Target, the guanine nucleotide exchange factor MSS4 from a mollusc: MAESGATPVGDDVSAFYDLVENGKNKTSIYCQRCRSLVLSPNNATLVEKEFYLPYMFKKKVETQPTEGEDLKAFWLVKDMYTFDNVGFSNTVDSIKYLICADCEIGPIGWHNITDKKSFYIAVERVRHE

Starting minibinder: MERLRRRLRIYARFAKEVGDPEIRERILRILDVAEANPNDPEILEEALEELRDIVLDSDVPFILRGYRDQ

Predicted starting complex, target first:
């Protein structure tokens, strides 16, 4: 397959089942860069959902960045207030990207503003400890 | 109750920075109700729900900070 038309693809959810206990995240979830606590244990469910997520962007996004990957494994959180620390970008095409609240670098996840009860953290963009 | 009041203070700070006067007015009105009822968890929780909806429906960035893990 030609690389020029291919977007990198993350691992399936099955690669992350050892991070789940009693249907929820077994560990705390931290920013990979600055160790800000994003989510405490037992607060998110592991779901399979394909979503293109840029590799990096500043907190203000005028247009969709051109580089990123299709990720398949996300922690689903049903309430913004379940997060210990989280930031949200400006809205682009109904999407707010989630960022680290402390270093303000992301994206670590996404939220579609039309789906008010669904906040997604990319399993591969955070640290589990 | 302390967690609820701390989160409401985040919105007081955010209201000072938001540029849209209509959004700022809506936030301040909700905060006034919460400040008038500081020990009523039902009123404080409802205020937080309304505030969440306002900021997530807007085009501006928002930072929610709680306590850090040790």
């Amino acid at each position: 397959m030609a690389e020029s038309g291919a977007t990198p693809v993350g691992d399936d959810v099955s690669a992350f089942y050892d991070l789940v206990e009693n249907g929820k995240n077994k560990t705390s979830i931290y920013c990979q860069r600055c160790r800000s606590l994003v989510l405490s244990p037992n607060n998110a469910t592991l779901v399979e959902k394909e979503f293109y997520l840029p590799y990096m962007f500043k907190k203000k996004v005028e247009t969709q960045p051109t580089e990123g990957e299709d990720l398949k494994a996300f922690w689903l959180v049903k309430d913004m207030y379940t997060f210990d620390n989280v930031g949200f970008s400006n809205t682009v095409d109904s999407i707010k990207y989630l960022i680290c609240a402390d270093c303000e670098i992301g994206p670590i996840g996404w939220h579609n503003i039309t789906d008010k009860k669904s906040f997604y953290i990319a399993v591969e963009r955070v640290r589990h400890e | 109750m302390e967690r609820l009041r701390r989160r409401l203070r985040i919105y007081a700070r955010f209201a000072k920075e938001v540029g849209d006067p209509e959004i700022r007015e809506r936030i301040l009105r909700i905060l006034d109700v919460a400040e008038a009822n500081p020990n009523d968890p039902e009123i404080l929780e409802e205020a937080l729900e309304e505030l969440r909806d306002i900021v997530l429906d807007s085009d501006v960035p928002f930072i929610l900070r709680g306590y850090r893990d040790q």

The site centres on the target's helical Met80 and Tyr81 and its strand from Val86 to Phe88, bordered by loops carrying Asp79, Asp84 and Asp102. The binder presents its first and third helices and pairs a short strand with the target's. Residues numbered above 70 are the target's; the rest are the binder's unless marked. All structures and effects come from comparing computed models, and none is measured.

## Step 1: positions 7 and 67

Q: Is the R7E, Y67L variant predicted to bind more strongly?

A: No, more weakly. In the first helix, Glu7 still touches Tyr81 but loses arginine's hydrogen bonds to the backbone of Tyr81 and Phe83. In the tail, Leu67 meets Tyr81 and switches its backbone bond from Asn85 to Asp84. The start remains the running best.

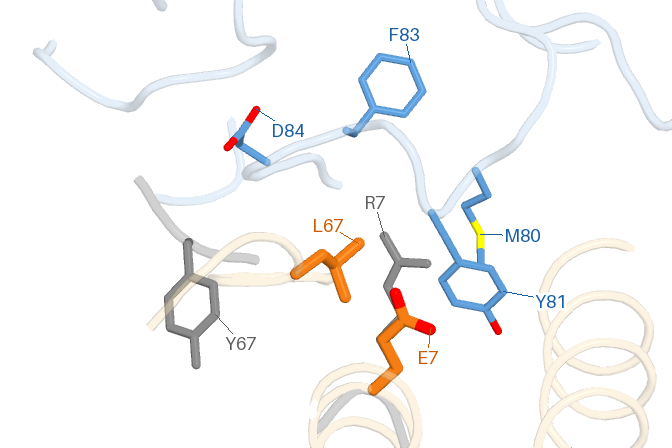
R7E and Y67L near Tyr81, Phe83 and Asp84, with old side chains gray, new ones orange and target residues blue. Throughout, dashed lines are the polar contacts of just the one model drawn; a bond that most other predictions lack is treated as absent in the text.

## Step 2: positions 59, 62 and 66

Q: Would D59Q, F62L and G66D hurt the binder's grip?

A: Yes, predicted binding weakens. Gln59 stays peripheral, and the strand's Leu62 keeps phenylalanine's contacts with Met80 and Phe88. Asp66 brings a negative charge beside Asp84, so repulsion may contribute.

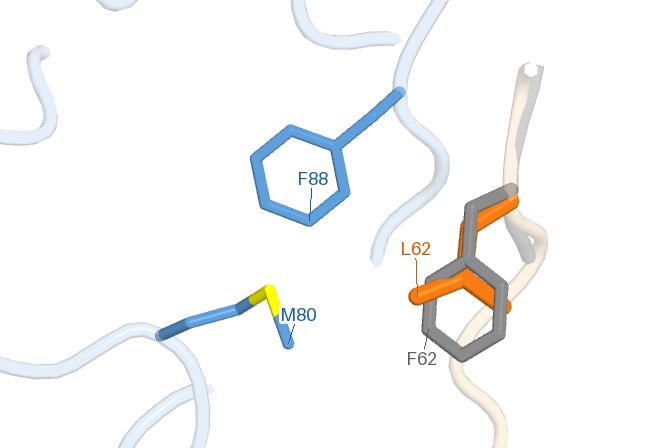
F62L beside Met80 and Phe88.

## Step 3: positions 51, 68 and 69

Q: Are L51I, R68Q and D69N predicted to improve on the running best?

A: No, they are a large setback. Leu51 only grazes Tyr81, Arg68 only grazes Asn85 and Asp102, and none of the replacements touches the target steadily. These contacts hardly explain the drop.

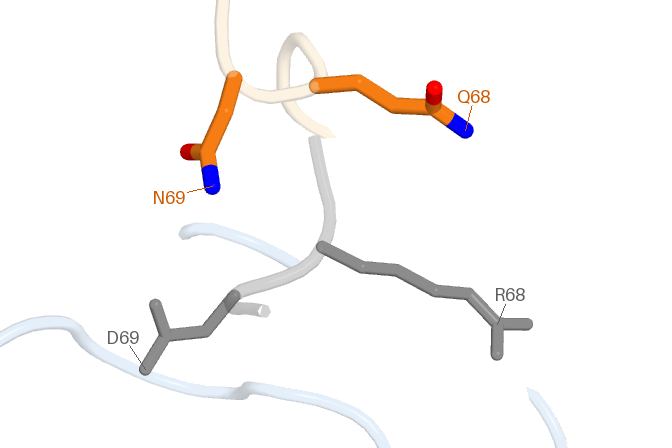
R68Q and D69N, with no target residue close enough to draw.

## Step 4: positions 11 and 62

Q: Does the Y11F, F62N variant hold on more tightly?

A: Seemingly not; its predicted grip is far looser, and no reliable arrangement emerges. Phe11 lacks the hydroxyl that bonds to Tyr81, while Asn62 replaces a ring lying against Met80 with a small polar group. Either could matter.

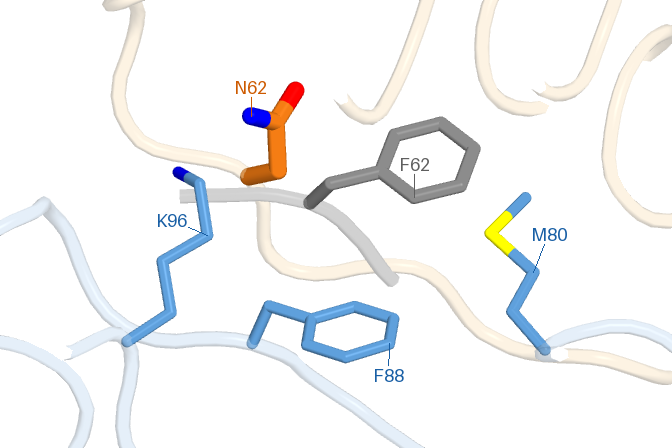
F62N with Met80, Phe88 and Lys96.

## Step 5: position 7

Q: Does R7Y affect binding?

A: It seems to: predicted binding improves, and R7Y joins the running best. Tyr7 rests against Tyr81, giving up arginine's hydrogen bonds, while Arg3 picks up the one to Phe83's backbone. An aromatic neighbour may suit Tyr81.

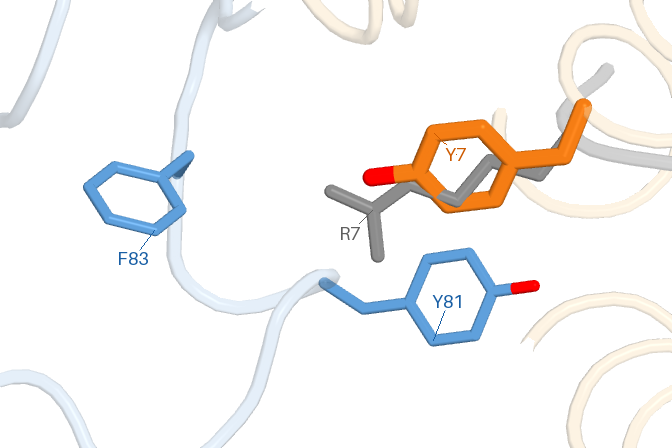
R7Y beside Tyr81 and Phe83.

## Step 6: positions 7 and 52

Q: Is the Y7F, R52I variant predicted to bind more strongly?

A: No, far more weakly. Phe7 still meets Tyr81. In the third helix, Ile52 touches Met80 and Tyr81 but cannot form arginine's salt bridge with Asp79, a plausible cause. Leu56 and Phe62 also lose Met80.

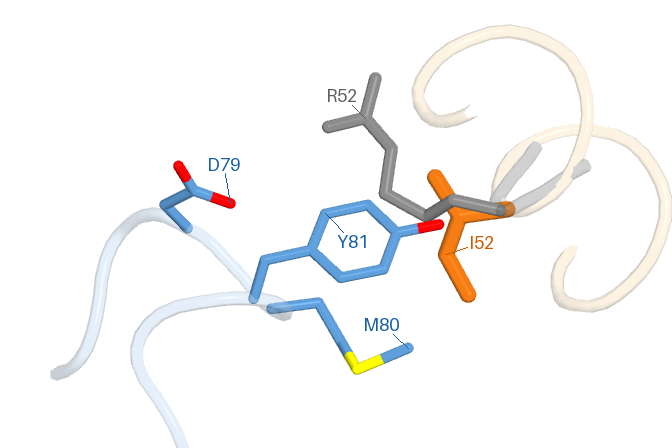
R52I near Asp79, Met80 and Tyr81.

## Step 7: positions 12, 61 and 66

Q: Would A12E, P61T and G66P hurt the grip?

A: No, they improve it in the model, and all are carried forward. Position 12 stays off the interface, and Thr61 keeps proline's contacts with the target's Lys59, Ser89 and Asn90. Pro66 gives up glycine's backbone bonds to Asp84 and Asn85. It may stiffen the tail, but the contacts don't explain the gain.

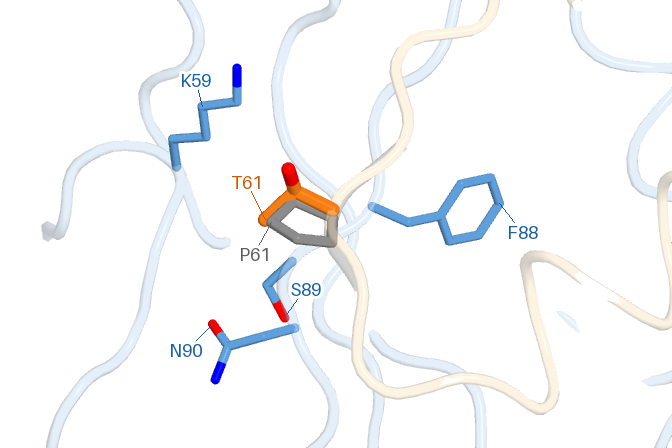
P61T near the target's Lys59, Ser89 and Asn90.

## Step 8: positions 42, 57 and 64

Q: Are E42R, D57S and L64N predicted to be an improvement?

A: No, they are a setback. Position 42 makes no steady contact, and 57 merely brushes Ile113. Asn64 keeps the strand pairing with Val86 but loses leucine's packing against Met80 and Tyr81, which probably prefer a hydrophobic neighbour.

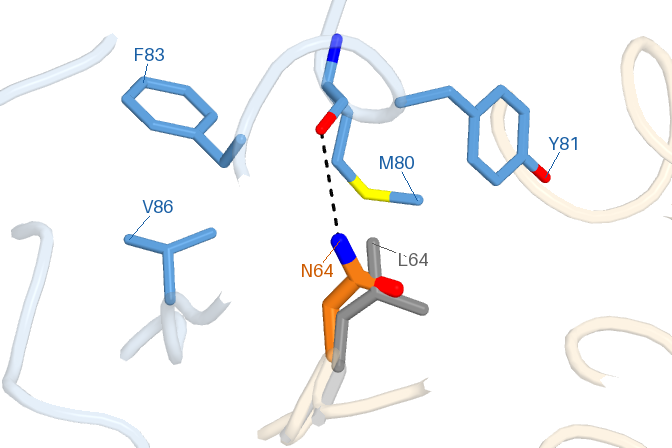
L64N among Met80, Tyr81, Phe83 and Val86.

## Step 9: positions 59 and 65

Q: Does the D59N, R65E variant hold on more tightly?

A: Seemingly not; its predicted grip stays similar, so the running best stands. Asn59 preserves a bond to Thr91's backbone. Glu65 loses arginine's bond to Ala101 and turns a salt bridge with Asp102 into a pairing of like charges, at surprisingly little cost.

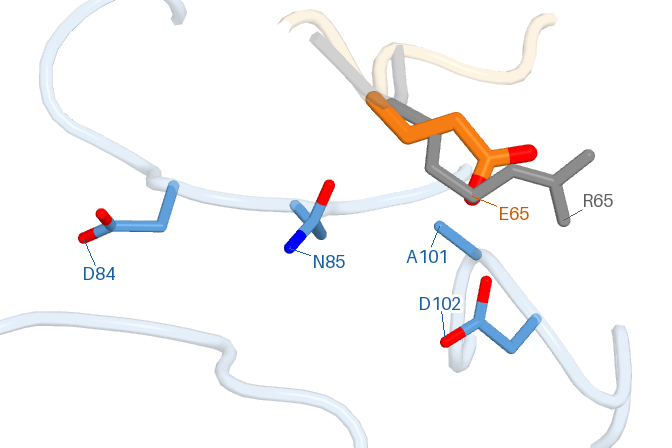
R65E near Asn85, Ala101 and Asp102.

## Step 10: position 59

Q: Does D59N alone affect binding?

A: It doesn't appear to in the model, and it is not kept. Aspartate and asparagine both bond to Thr91's backbone, suggesting that this loop position needs no charge.

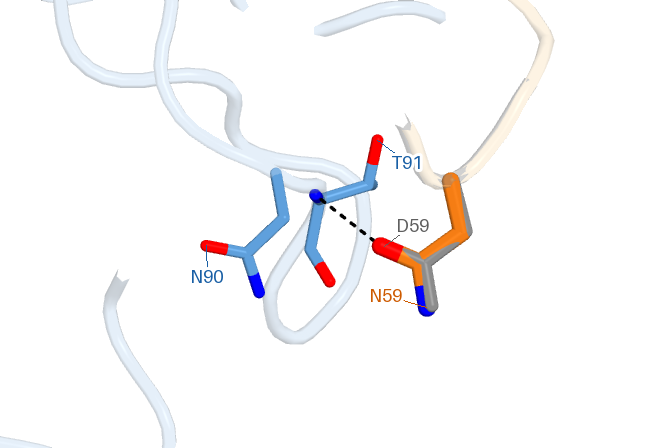
D59N beside Asn90 and Thr91.

## Step 11: position 67

Q: Is the Y67R variant predicted to bind more strongly?

A: No, more weakly. Arg67 gains a salt bridge with Asp84 but loses the backbone bond to Asn85. An exposed charge pair may be a poor trade for that bond.

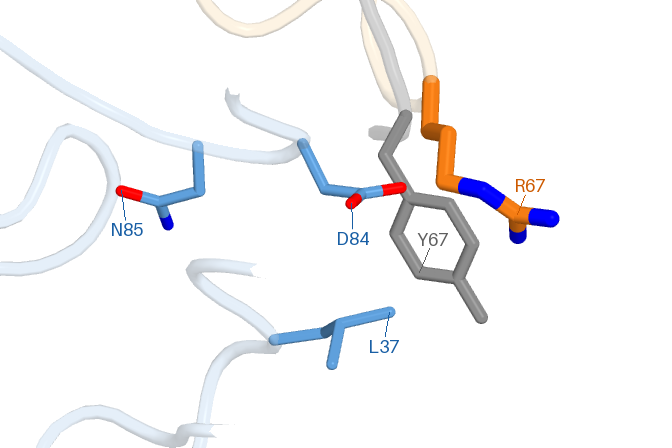
Y67R near Asp84 and Asn85.

## Step 12: position 67

Q: Would Y67S hurt the grip?

A: No, predicted binding holds steady, and the running best is unchanged. Ser67 bonds to Asn85, as tyrosine's backbone does, so that link may matter more than the ring.

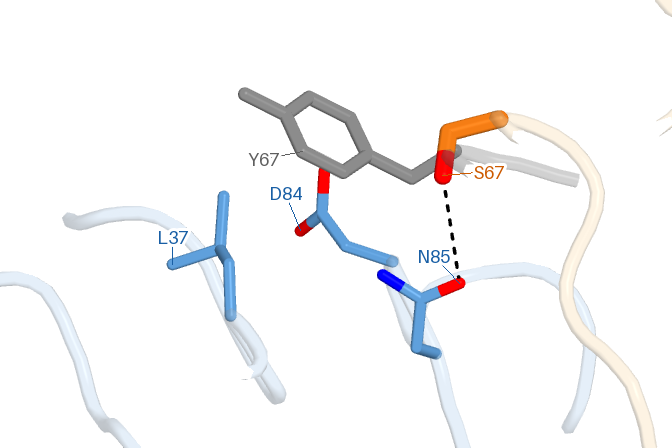
Y67S near Asp84 and Asn85.

## Step 13: positions 11 and 66

Q: Are Y11N and P66G predicted to be an improvement?

A: No, they are a large setback. Asn11 still bonds to Tyr81, and Gly66 restores a backbone bond with Asp84, although Ser58 loses Thr91. Losing tyrosine's bulk or proline's rigidity could be responsible.

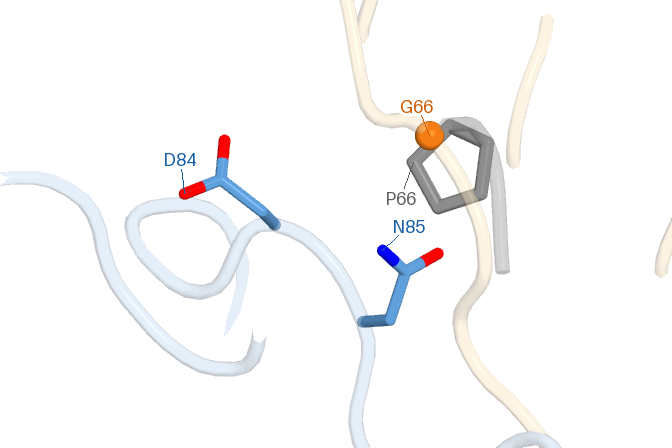
P66G beside Asp84 and Asn85.

## Step 14: positions 11 and 64

Q: Does the Y11H, L64R variant hold on more tightly?

A: Seemingly not; its predicted grip loosens greatly, and the binder shifts. His11 still bonds to Tyr81. Arg64 abandons Met80, Tyr81 and the Val86 pairing for Ala101's backbone, suggesting that charge fits this hydrophobic spot poorly.

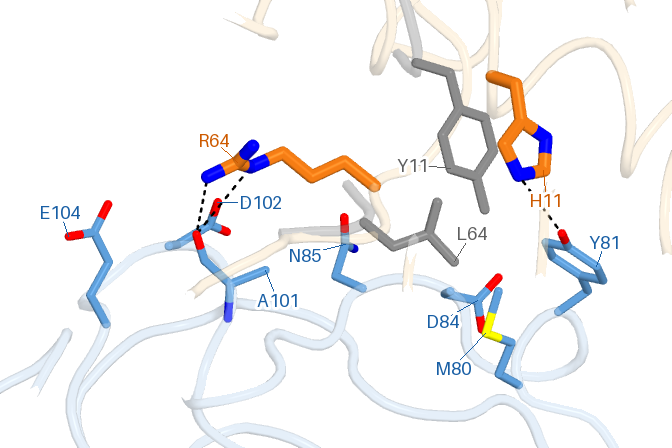
L64R and Y11H with Met80, Tyr81 and Ala101.

## Step 15: positions 52 and 62

Q: Do R52Q and F62L affect binding?

A: They seem to: predicted binding weakens sharply. Gln52 still touches Met80 and Tyr81 but lacks the Asp79 salt bridge. The smaller Leu62 stays paired with Phe88 but no longer reaches Met80.

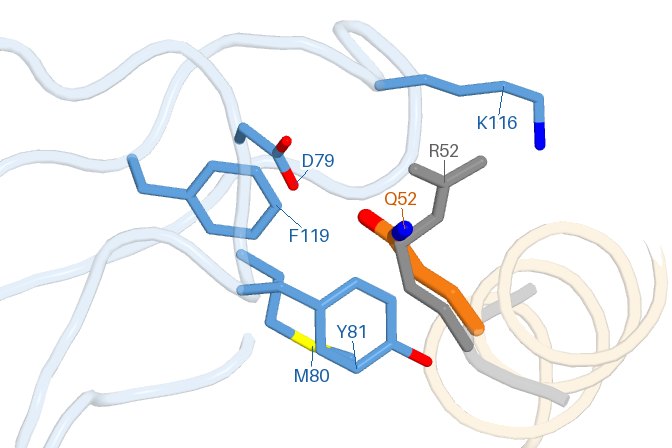
R52Q near Asp79, Met80 and Tyr81.

## Step 16: position 52

Q: Is the R52H variant predicted to bind more strongly?

A: No, far more weakly. His52 keeps touching Met80 and Tyr81, but the Asp79 bridge goes, as does Phe62's contact with Met80. This lone edit suggests that arginine's reach and charge matter, consistent with the isoleucine and glutamine variants.

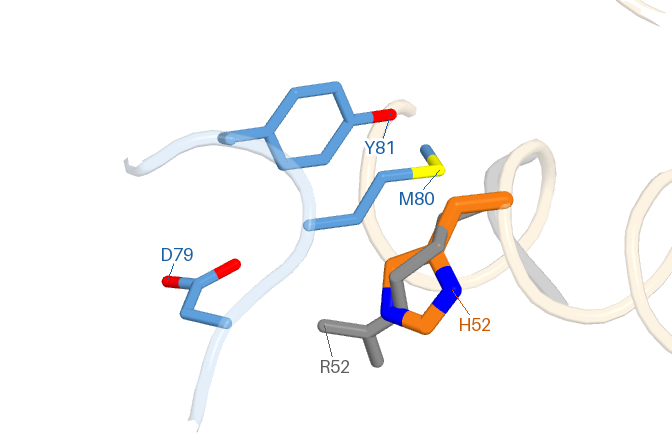
R52H near Asp79, Met80 and Tyr81.

## Step 17: position 48

Q: Would L48D hurt the grip?

A: Yes, predicted binding weakens. In the third helix, Asp48 both touches and bonds to Tyr81, as leucine does through its backbone, but Phe62 loses Met80. A carboxylate probably covers Tyr81's ring less well than leucine.

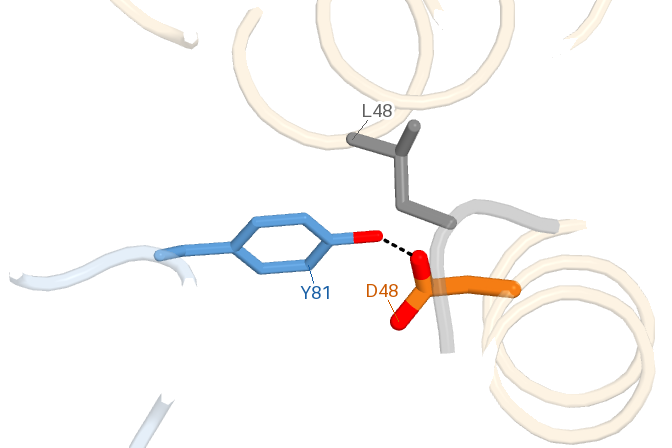
L48D beside Tyr81.

## Step 18: positions 63 and 64

Q: Are I63Y and L64F predicted to be an improvement?

A: Yes, and both are kept. Tyr63 adds Gly87 to isoleucine's contacts with Ile99, Ala101 and Glu104. Phe64 retains the strand pairing and extends its packing from Met80 and Tyr81 to Phe83 and Val86. Larger rings may fill both sides of the strand better, though neither edit is tested alone.

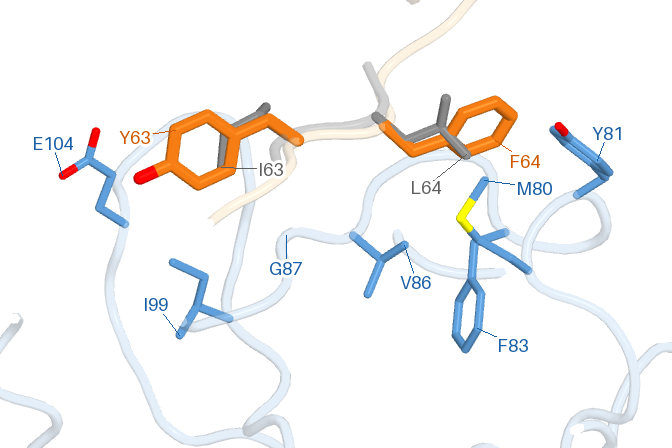
I63Y and L64F among Met80, Tyr81, Phe83, Val86, Gly87 and Ile99.

## What this target wants

The overall best carries R7Y, A12E, P61T, G66P, I63Y and L64F, and is predicted to bind far better than the start, with a confidently modelled interface.

Final sequence: MERLRRYLRIYERFAKEVGDPEIRERILRILDVAEANPNDPEILEEALEELRDIVLDSDVTFYFRPYRDQ

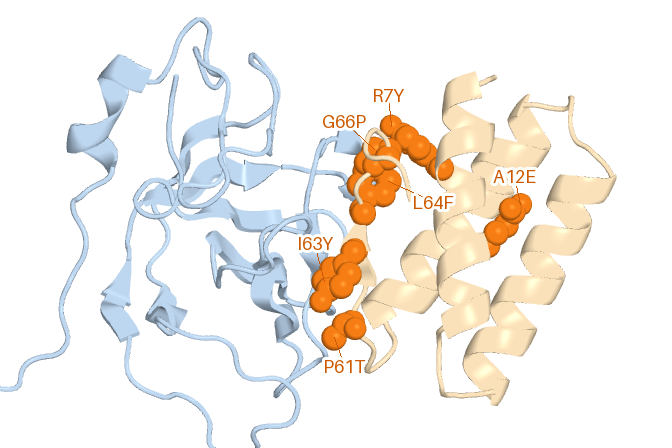
The final complex, with the target pale blue, the binder pale orange and side chains that differ from the start as orange spheres.

The predictions favor surrounding Met80 and Tyr81 with aromatic and hydrophobic side chains: tyrosine at 7 and leucine at 48 and, on evidence from combined edits, tyrosine at 11 and phenylalanine at 62 and 64. They also favor arginine at 52 to reach Asp79, a strand paired with Val86 and Phe88, and possibly tyrosine at 63 over Ile99.

The edges are more forgiving, accepting asparagine at 59, serine at 67 and apparently glutamate at 65. The models argue against replacing Arg52, putting polar or charged groups at 48, 62 or 64, and trading the Asn85 bond at 67 for a salt bridge.